# Designing a minibinder for an Actinoplanes anti-sigma factor antagonist

The target is an anti-sigma factor antagonist from Actinoplanes.

Target sequence: MRPFVSGSPDSEPVTPVTGLTAGGDELTIRLAGELDGSTAPSLRAQLENMIAVGPVQRVLVDLSGVDFCDSATVRVFVVLAAALAGRGAELRLHGARPHIAWLLRRLGAAHLLSER

Starting binder sequence: GPRLVRVRIMFEFDDGVYALAEIEQLLNQPDVDPRNPNFRMRFYVGDENGDPVPEAVARRKAAAALEFIKAYFAENGIPFPADLTVDDIPID

A model of the two together, with the target as the first chain:
């Protein structure tokens, strides 16, 4: 058994959105830090606002800077993906570290993963 | 004032089972319930692909993880419910 600990007792949430790039019909949103239930409502609102611009056909969320996320954060991505699908657009998650990718699979969100 | 303690621990077992513990505890609040209403904990357990494992396997892995978690909280000086067992903890 090999434990990997994140969100240690004294850690603070980090501001999650670190970058935004638009090109053609694609929007790329970079996230970083540790994402959890304390940041999930504001993250959802921020992502909804960013997605509201223009006729976006694909939203790519870059998770390569995300050290950890929890089930509340995965639900944010699932809800946003459903909203985008309702308007003919898609959401993809890129660069998820192995433990985040595992959580996405465990929670039934594997279809959001861009390259696995 | 109240202080939120949030800990997340991923466990990789030698037989390819994975477990994630999500733990939240609000400190500096009075405990009015023996079950500690200022404490929430949940396991997610699955194989390397995130697929379900048999319930008995998931329970055994969660129990092993709980022993590590108790030691981790003690080492960091964080209160942990003394009578908590794996049967008290949701496993998804």
């Amino acid at each position: 058994m090999r434990p990997f600990v994140s969100g240690s007792p004294d850690s603070e949430p980090v501001t999650p959105v670190t970058g935004l790039t638009a090109g053609g019909d694609e929007l790329t949103i970079r996230l970083a830090g540790e994402l959890d239930g304390s940041t999930a409502p504001s993250l959802r609102a921020q992502l909804e606002n960013m997605i509201a611009v223009g006729p976006v056909q694909r939203v790519l969320v870059d998770l390569s800077g995300v050290d950890f996320c929890d089930s509340a954060t995965v639900r944010v991505f699932v809800v946003l993906a459903a909203a985008l699908a309702g308007r003919g657009a898609e959401l993809r998650l890129h660069g998820a570290r192995p433990h985040i990718a595992w959580l996405l699979r465990r929670l039934g969100a594997a279809h959001l993963l861009s390259e696995r | 004032g109240p202080r939120l303690v949030r800990v997340r621990i991923m466990f990789e077992f030698d037989d390819g089972v994975y477990a994630l513990a999500e733990i939240e505890q609000l400190l500096n609040q009075p405990d009015v319930d023996p079950r500690n209403p200022n404490f929430r904990m949940r396991f997610y357990v699955g194989d390397e692909n995130g697929d379900p494992v048999p319930e008995a396997v998931a329970r055994r892995k969660a129990a092993a993880a709980l022993e590590f978690i108790k030691a981790y909280f003690a080492e960091n000086g964080i209160p942990f419910p003394a009578d908590l067992t794996v049967d008290d903890i949701p496993i998804d």

All structures and binding outcomes here are computed predictions, not measurements.

## Valine in place of Phe13, tyrosine in place of Asp14, methionine in place of Leu20 and tyrosine in place of Asp92

Is the binder expected to bind worse after these substitutions than the starting design does?

Prediction: No, it binds about the same, and the starting design remains the running best.

On the binder's second strand, Met20 covers the target's Phe68 and Leu103 as leucine did. Tyr92 keeps a backbone hydrogen bond to the target's Arg106, while positions 13 and 14 lose touch with its Met1. These changes may be individually small or may offset each other.

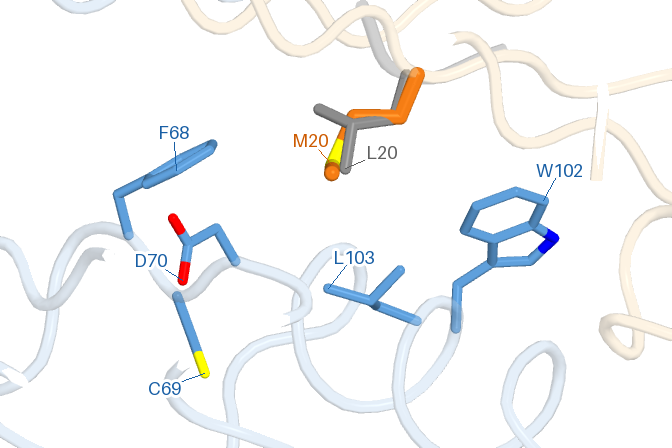
Methionine in place of Leu20 near the target's Phe68 and Leu103, with the old side chain gray, the new one orange and target residues blue. The close-ups each come from a single predicted structure, whose polar contacts are dashed; the text goes by what most predictions agree on, which may be fewer bonds.

## Glutamate in place of Tyr18

Any predicted binding penalty from glutamate at binder position 18?

Prediction: Yes, a penalty, so Tyr18 stays.

Both side chains reach from the second strand to the target's Trp102. A negative carboxylate is probably a poorer partner than an aromatic ring for tryptophan's electron-rich face. Elsewhere, the binder's Tyr72 and Asn76 slip off the target's Pro9.

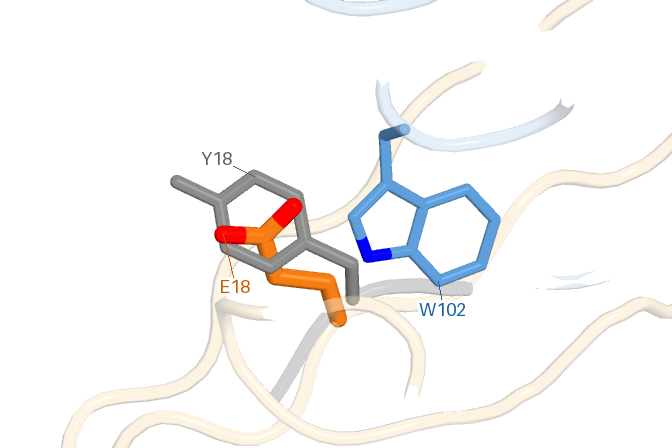
Glutamate in place of Tyr18, beside the target's Trp102.

## Histidine in place of Tyr72

True or false: histidine at binder position 72 strengthens predicted binding.

Prediction: False; binding gets weaker, and Tyr72 is kept.

From the binder's helix, tyrosine rests against the target's Val5 and Pro9. The smaller, more polar histidine may cover these nonpolar residues less well, but the candidate has no reliable pose in which to check.

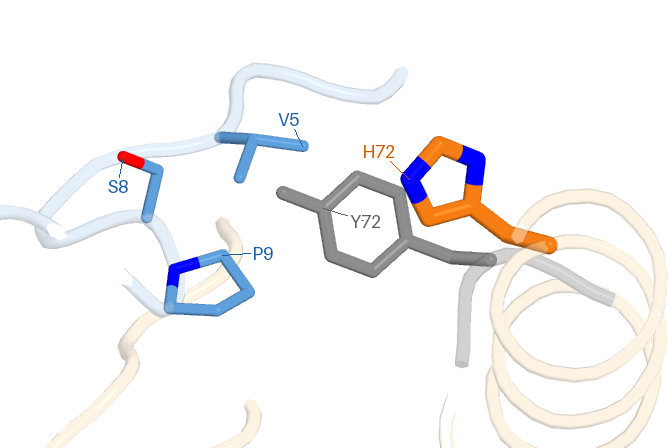
Histidine in place of Tyr72, laid onto the earlier design's pose near the target's Val5 and Pro9.

## Glutamate in place of Arg8, lysine in place of Glu12, glutamate in place of Phe13 and arginine in place of Asp92

What would you expect these substitutions to do to binding strength, if anything?

Prediction: Probably weaken it. None is carried forward.

In the running best, Arg8 and Glu12 on the first strand form salt bridges with the target's Asp36 and Arg2, respectively. Reversing their charges could turn attraction into repulsion. Phe13's ring on the target's Met1 also goes, and Asp92, by its Arg106, turns positive. The candidate's pose is uncertain, and no single substitution can be blamed.

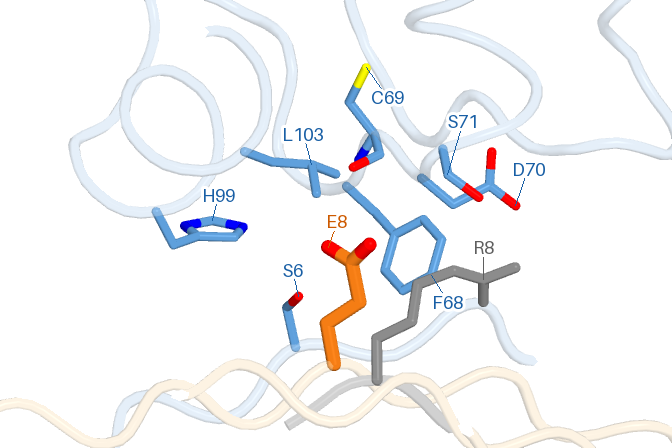
Glutamate in place of Arg8, with target residues including Ser6, Phe68 and Asp70.

## Tyrosine in place of Met10

Does tyrosine at position 10 make the modelled binder stickier to the target?

Prediction: Yes, far stickier. This candidate becomes the running best.

Met10, on the first strand, pairs backbone to backbone with the target's Phe4 and lies against its Phe4, His99 and Trp102. Tyrosine keeps all this, extends to the target's Phe68 and Leu103, and hydrogen bonds to the backbone of its Cys69. The ring seems to fill an aromatic pocket while the hydroxyl finds a polar partner, outweighing the binder's loss of Leu20's contact with the target's Phe68.

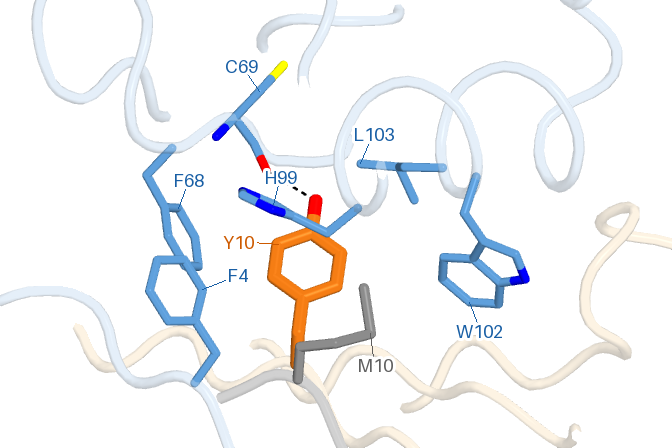
Tyrosine in place of Met10, among the target's Phe4, Phe68, Cys69, His99, Trp102 and Leu103.

## Aspartate in place of Glu12, tyrosine in place of Ala19, phenylalanine in place of Leu20 and phenylalanine in place of Tyr44

Is this candidate predicted to bind the target more strongly?

Prediction: No, it appears to bind far more weakly, and it is set aside.

Asp12 preserves the salt bridge to the target's Arg2, and Tyr19 makes no lasting contact. Phe44, on the third strand, lacks the hydroxyl that bonded to the target's Ser71. Phe20 spreads onto the target's Phe68 and Asp70, while the binder's Tyr10 loses that same Phe68 and its bond to Cys69. Crowding of Tyr10 is plausible, though no substitution is isolated.

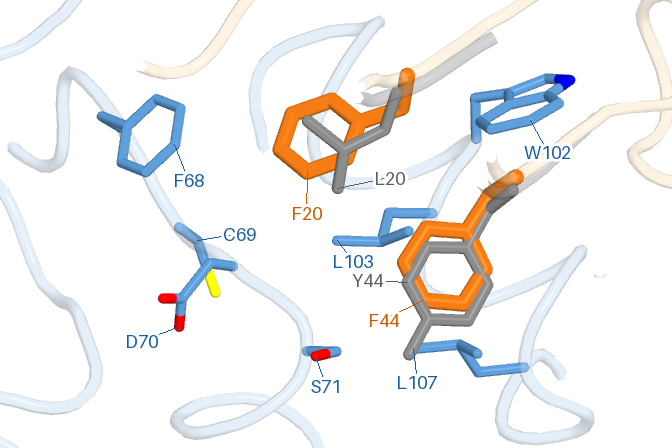
Phenylalanine in place of both Tyr44 and Leu20, near the target's Phe68, Asp70, Ser71, Leu103 and Leu107.

## Isoleucine in place of Gly50

Is this binder expected to be worse with isoleucine at position 50 than the running best is?

Prediction: Yes, it binds much worse, so Gly50 stays.

This loop glycine only grazes the target's Trp102, Arg105 and Arg106. No dependable pose emerges with isoleucine, whose branched side chain may lack room or may forbid a turn that glycine allows.

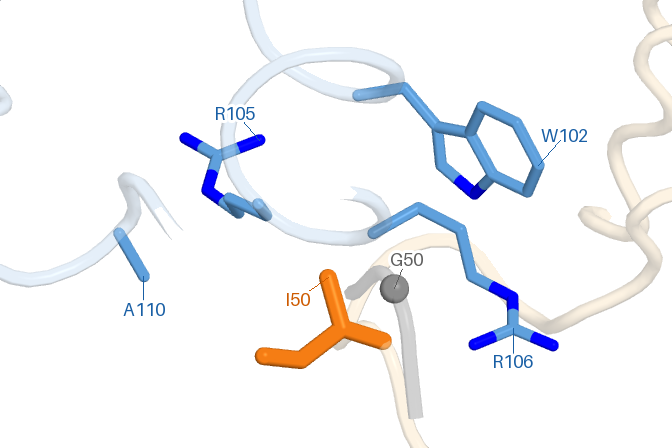
Isoleucine in place of Gly50, near the target's Trp102, Arg105 and Arg106.

## Leucine in place of Tyr18

Any computed binding penalty from leucine at binder position 18?

Prediction: Yes, a large one, and leucine is not kept.

Leucine still touches the target's Trp102, but the binder's Ile9 loses the target's Pro3, and Tyr10 loses the target's Phe68. Together with the glutamate result, this suggests that neither contact nor hydrophobicity alone satisfies the tryptophan.

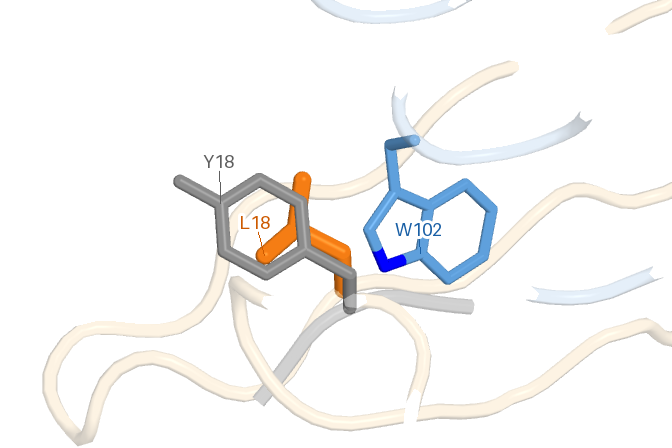
Leucine in place of Tyr18, beside the target's Trp102.

## Tyrosine in place of Arg6

True or false: tyrosine at binder position 6 improves modelled binding.

Prediction: False; binding is essentially unchanged, and Arg6 remains.

In the running best, this first-strand arginine lies along the target's Gly37 and Ser38, without the salt bridge to Asp36 it had at the start. Tyrosine covers the same loop and adds contact with Asp36, so a positive charge seems optional here.

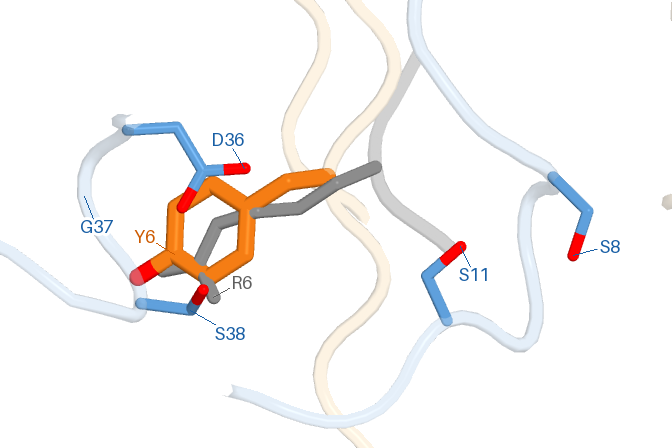
Tyrosine in place of Arg6, near the target's Asp36, Gly37 and Ser38.

## Tyrosine in place of Gly46

What would you expect tyrosine at binder position 46 to do to the strength of binding?

Prediction: Probably weaken it greatly. Gly46 is retained.

This third-strand glycine brushes the target's Trp102 and Arg106, between binder residues whose backbones hydrogen bond to those same residues in the starting design. A bulky ring could block that close approach, although the candidate cannot be placed with confidence.

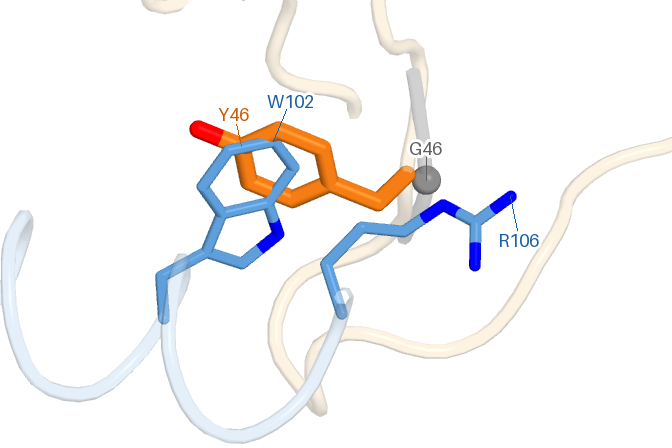
Tyrosine in place of Gly46, laid onto the earlier design's pose beside the target's Trp102 and Arg106.

## Tryptophan in place of Tyr10

Should tryptophan at position 10 make this binder stickier?

Prediction: No, less sticky, so Tyr10 stays.

Tryptophan keeps the target's Phe4, His99 and Trp102, but loses its Phe68, Leu103 and the hydrogen bond to Cys69. What remains resembles methionine's footprint, suggesting that the pocket rewards tyrosine's shape and hydroxyl more than sheer size.

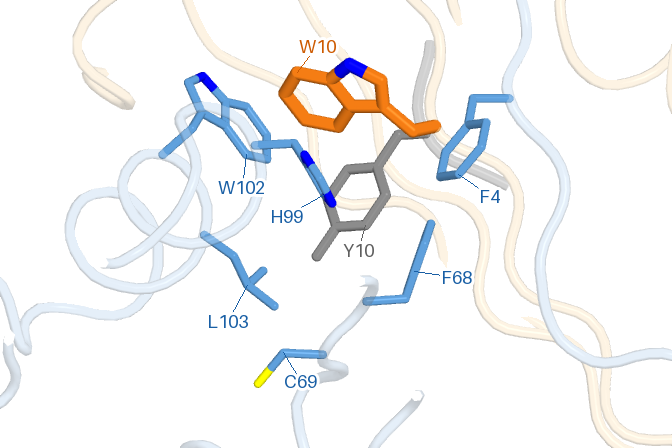
Tryptophan in place of Tyr10, among the target's Phe4, Phe68, Cys69, His99, Trp102 and Leu103.

## Lysine in place of Arg6, leucine in place of Ile9, glutamine in place of Glu12 and lysine in place of Asp92

Is the candidate with these substitutions predicted to bind more strongly?

Prediction: No, it appears to bind much more weakly, and all four are dropped.

No trustworthy pose is found. Glutamine cannot keep Glu12's salt bridge to the target's Arg2, leucine reshapes the side chain resting on its Pro3 and Val5, and Lys92 could repel its Arg106. Lys6 keeps arginine's charge. Their separate effects are unknown.

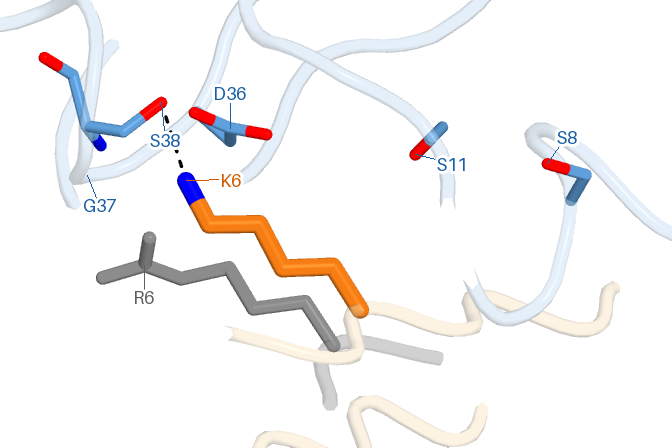
Lysine in place of Arg6, near the target's Asp36, Gly37 and Ser38.

## Lysine in place of Tyr18

Would you expect a worse binder with lysine at position 18 than the running best?

Prediction: No, it binds better and becomes the running best.

Lysine lies against the target's Trp102 just as tyrosine did, so the contacts alone do not explain the gain. Its positive tip may form a cation–π interaction with the tryptophan ring. That would fit the series: tyrosine can offer ring-to-ring contact, whereas leucine and glutamate have neither a ring nor a positive charge.

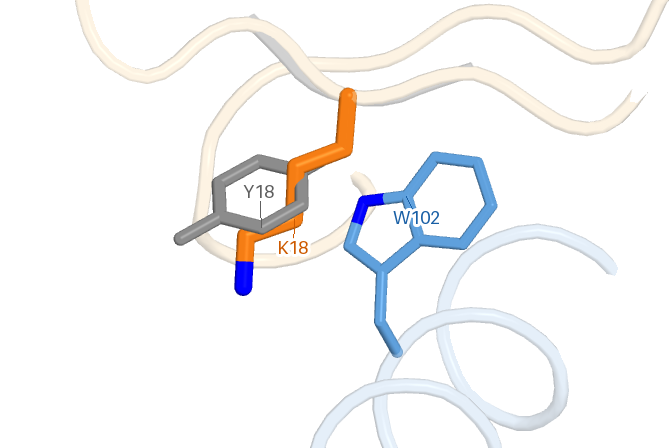
Lysine in place of Tyr18, beside the target's Trp102.

## Aspartate in place of Asn49

Any predicted binding penalty from aspartate at binder position 49?

Prediction: None, and no bonus either. Asn49 is kept.

Either loop residue makes a backbone hydrogen bond with the target's Arg105. The added negative charge forms no salt bridge with that arginine, which may be why it brings nothing.

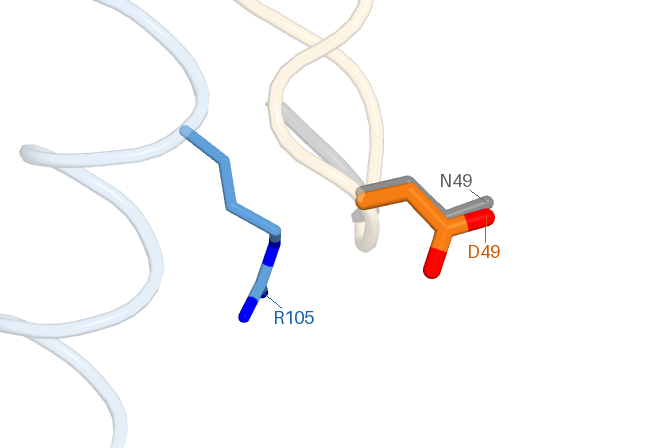
Aspartate in place of Asn49, beside the target's Arg105.

## Glutamate in place of Ile9, valine in place of Gln25, glutamate in place of Val57 and glutamate in place of Ala64

True or false: these substitutions strengthen computed binding.

Prediction: True, binding improves, and all four enter the running best.

On the first strand, Glu9 keeps isoleucine's contact with the target's Pro3 and trades its Val5 for a hydrogen bond to Ser6. Val25 and Glu57 have no stable target contacts, and Glu64 only skims the target's Met1. Meanwhile, the binder's Arg3 and Arg6 lose their hold on the target. The new hydrogen bond may help, but credit belongs to the group.

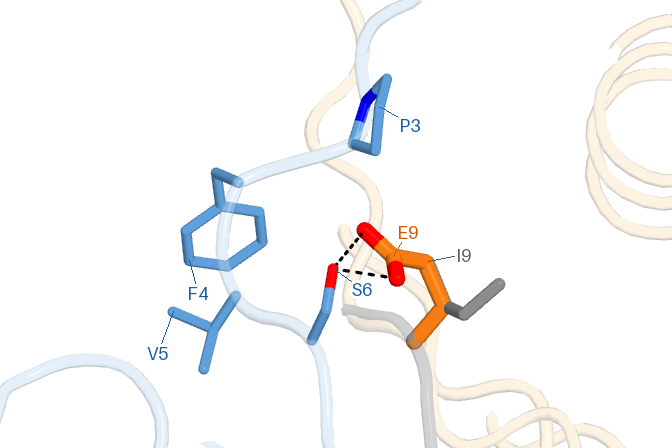
Glutamate in place of Ile9, along the target's Pro3, Phe4, Val5 and Ser6.

## Tryptophan in place of Phe68

What would you expect tryptophan in place of the binder's own Phe68 to do to binding, if anything?

Prediction: Probably nothing, so phenylalanine stays.

From the binder's helix, either ring lies on the target's Met1 and Pro3. The larger one finds no new partner, suggesting that phenylalanine already covers this patch adequately.

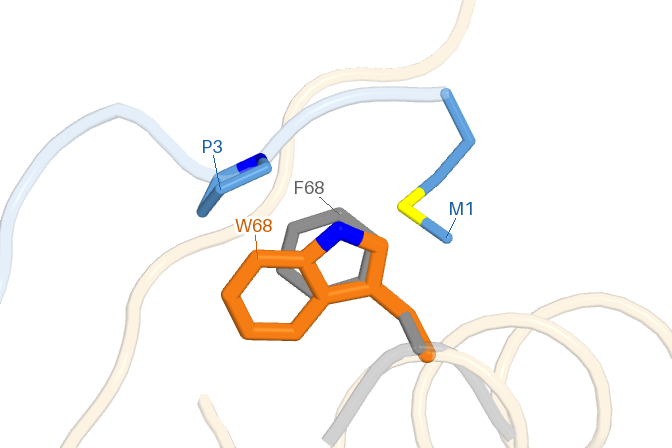
Tryptophan in place of the binder's Phe68, near the target's Met1 and Pro3.

## Methionine in place of Tyr10

Does returning to methionine at position 10 make the modelled binder stickier?

Prediction: No, far less sticky, and Tyr10 is retained.

Methionine now touches only the target's Trp102. Gone are the rest of the pocket, the bond to the target's Cys69 and the backbone pairing with its Phe4 and Val5. The intervening substitutions apparently cannot compensate for losing tyrosine.

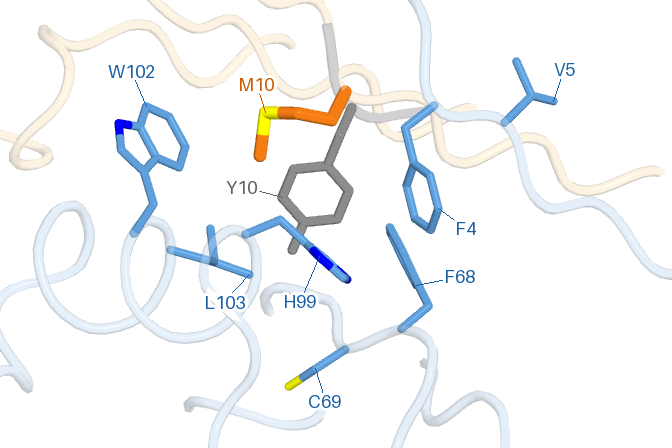
Methionine in place of Tyr10, with target residues including Phe4, Val5, Cys69 and Trp102.

## Leucine in place of Ile78

Is the candidate with leucine at binder position 78 predicted to bind more strongly?

Prediction: No, it appears comparable, and Ile78 stays.

This loop position touched the target's Pro9 in the starting design, but now neither side chain makes a persistent target contact. Exchanging similar residues here understandably changes little.

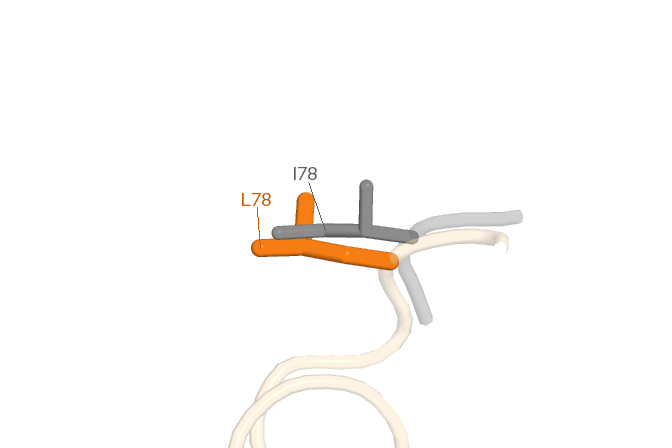
Leucine in place of Ile78, with no target residue close enough to be drawn.

## The overall best design

The best design carries Glu9, Tyr10, Lys18, Val25, Glu57 and Glu64. It is predicted to bind far better than the starting design, with a confidently modelled interface.

Final binder sequence: GPRLVRVREYFEFDDGVKALAEIEVLLNQPDVDPRNPNFRMRFYVGDENGDPVPEAEARRKAAEALEFIKAYFAENGIPFPADLTVDDIPID

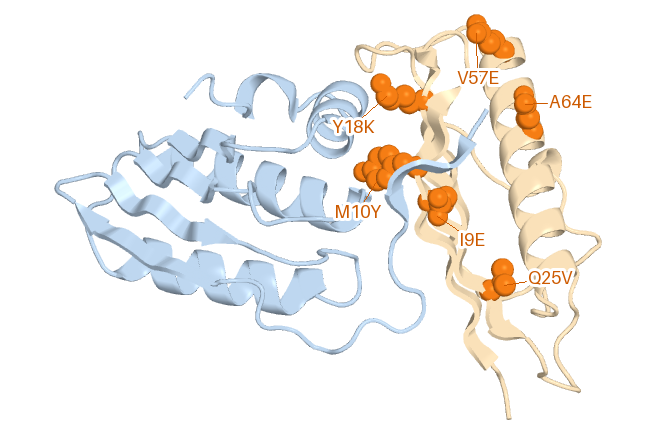
The final complex, with the target pale blue, the binder pale orange and side chains that differ from the start as orange spheres.

## What this target wants from a binder

The predictions favor a binder strand that pairs with the target's N-terminal strand, anchored by tyrosine at position 10. Its ring sits among the target's Phe4, Phe68, His99, Trp102 and Leu103, and its hydroxyl can reach the backbone of Cys69. Methionine and tryptophan both fare worse. At binder position 18, facing the target's Trp102, lysine is favored, then tyrosine, while leucine and glutamate are best avoided.

Around this core, the modelled binder uses Arg8 against the target's Glu34 and Asp36, Glu22 and Tyr44 to hydrogen bond with its Ser71, and Leu20 against its Leu103. Aromatic side chains at binder positions 11, 13 and 68 cover the target's Met1 and Pro3 patch. Glu9 bonds to the target's Ser6, though its benefit was never isolated.

The predictions also favor keeping Tyr72 over histidine and leaving Gly46 and Gly50 free of bulk. Reversing the charges at positions 8 and 12 looks risky, though this was tried only alongside other changes. Binder positions 6, 49, 68 and 78 tolerate the single substitutions tried, with no predicted gain.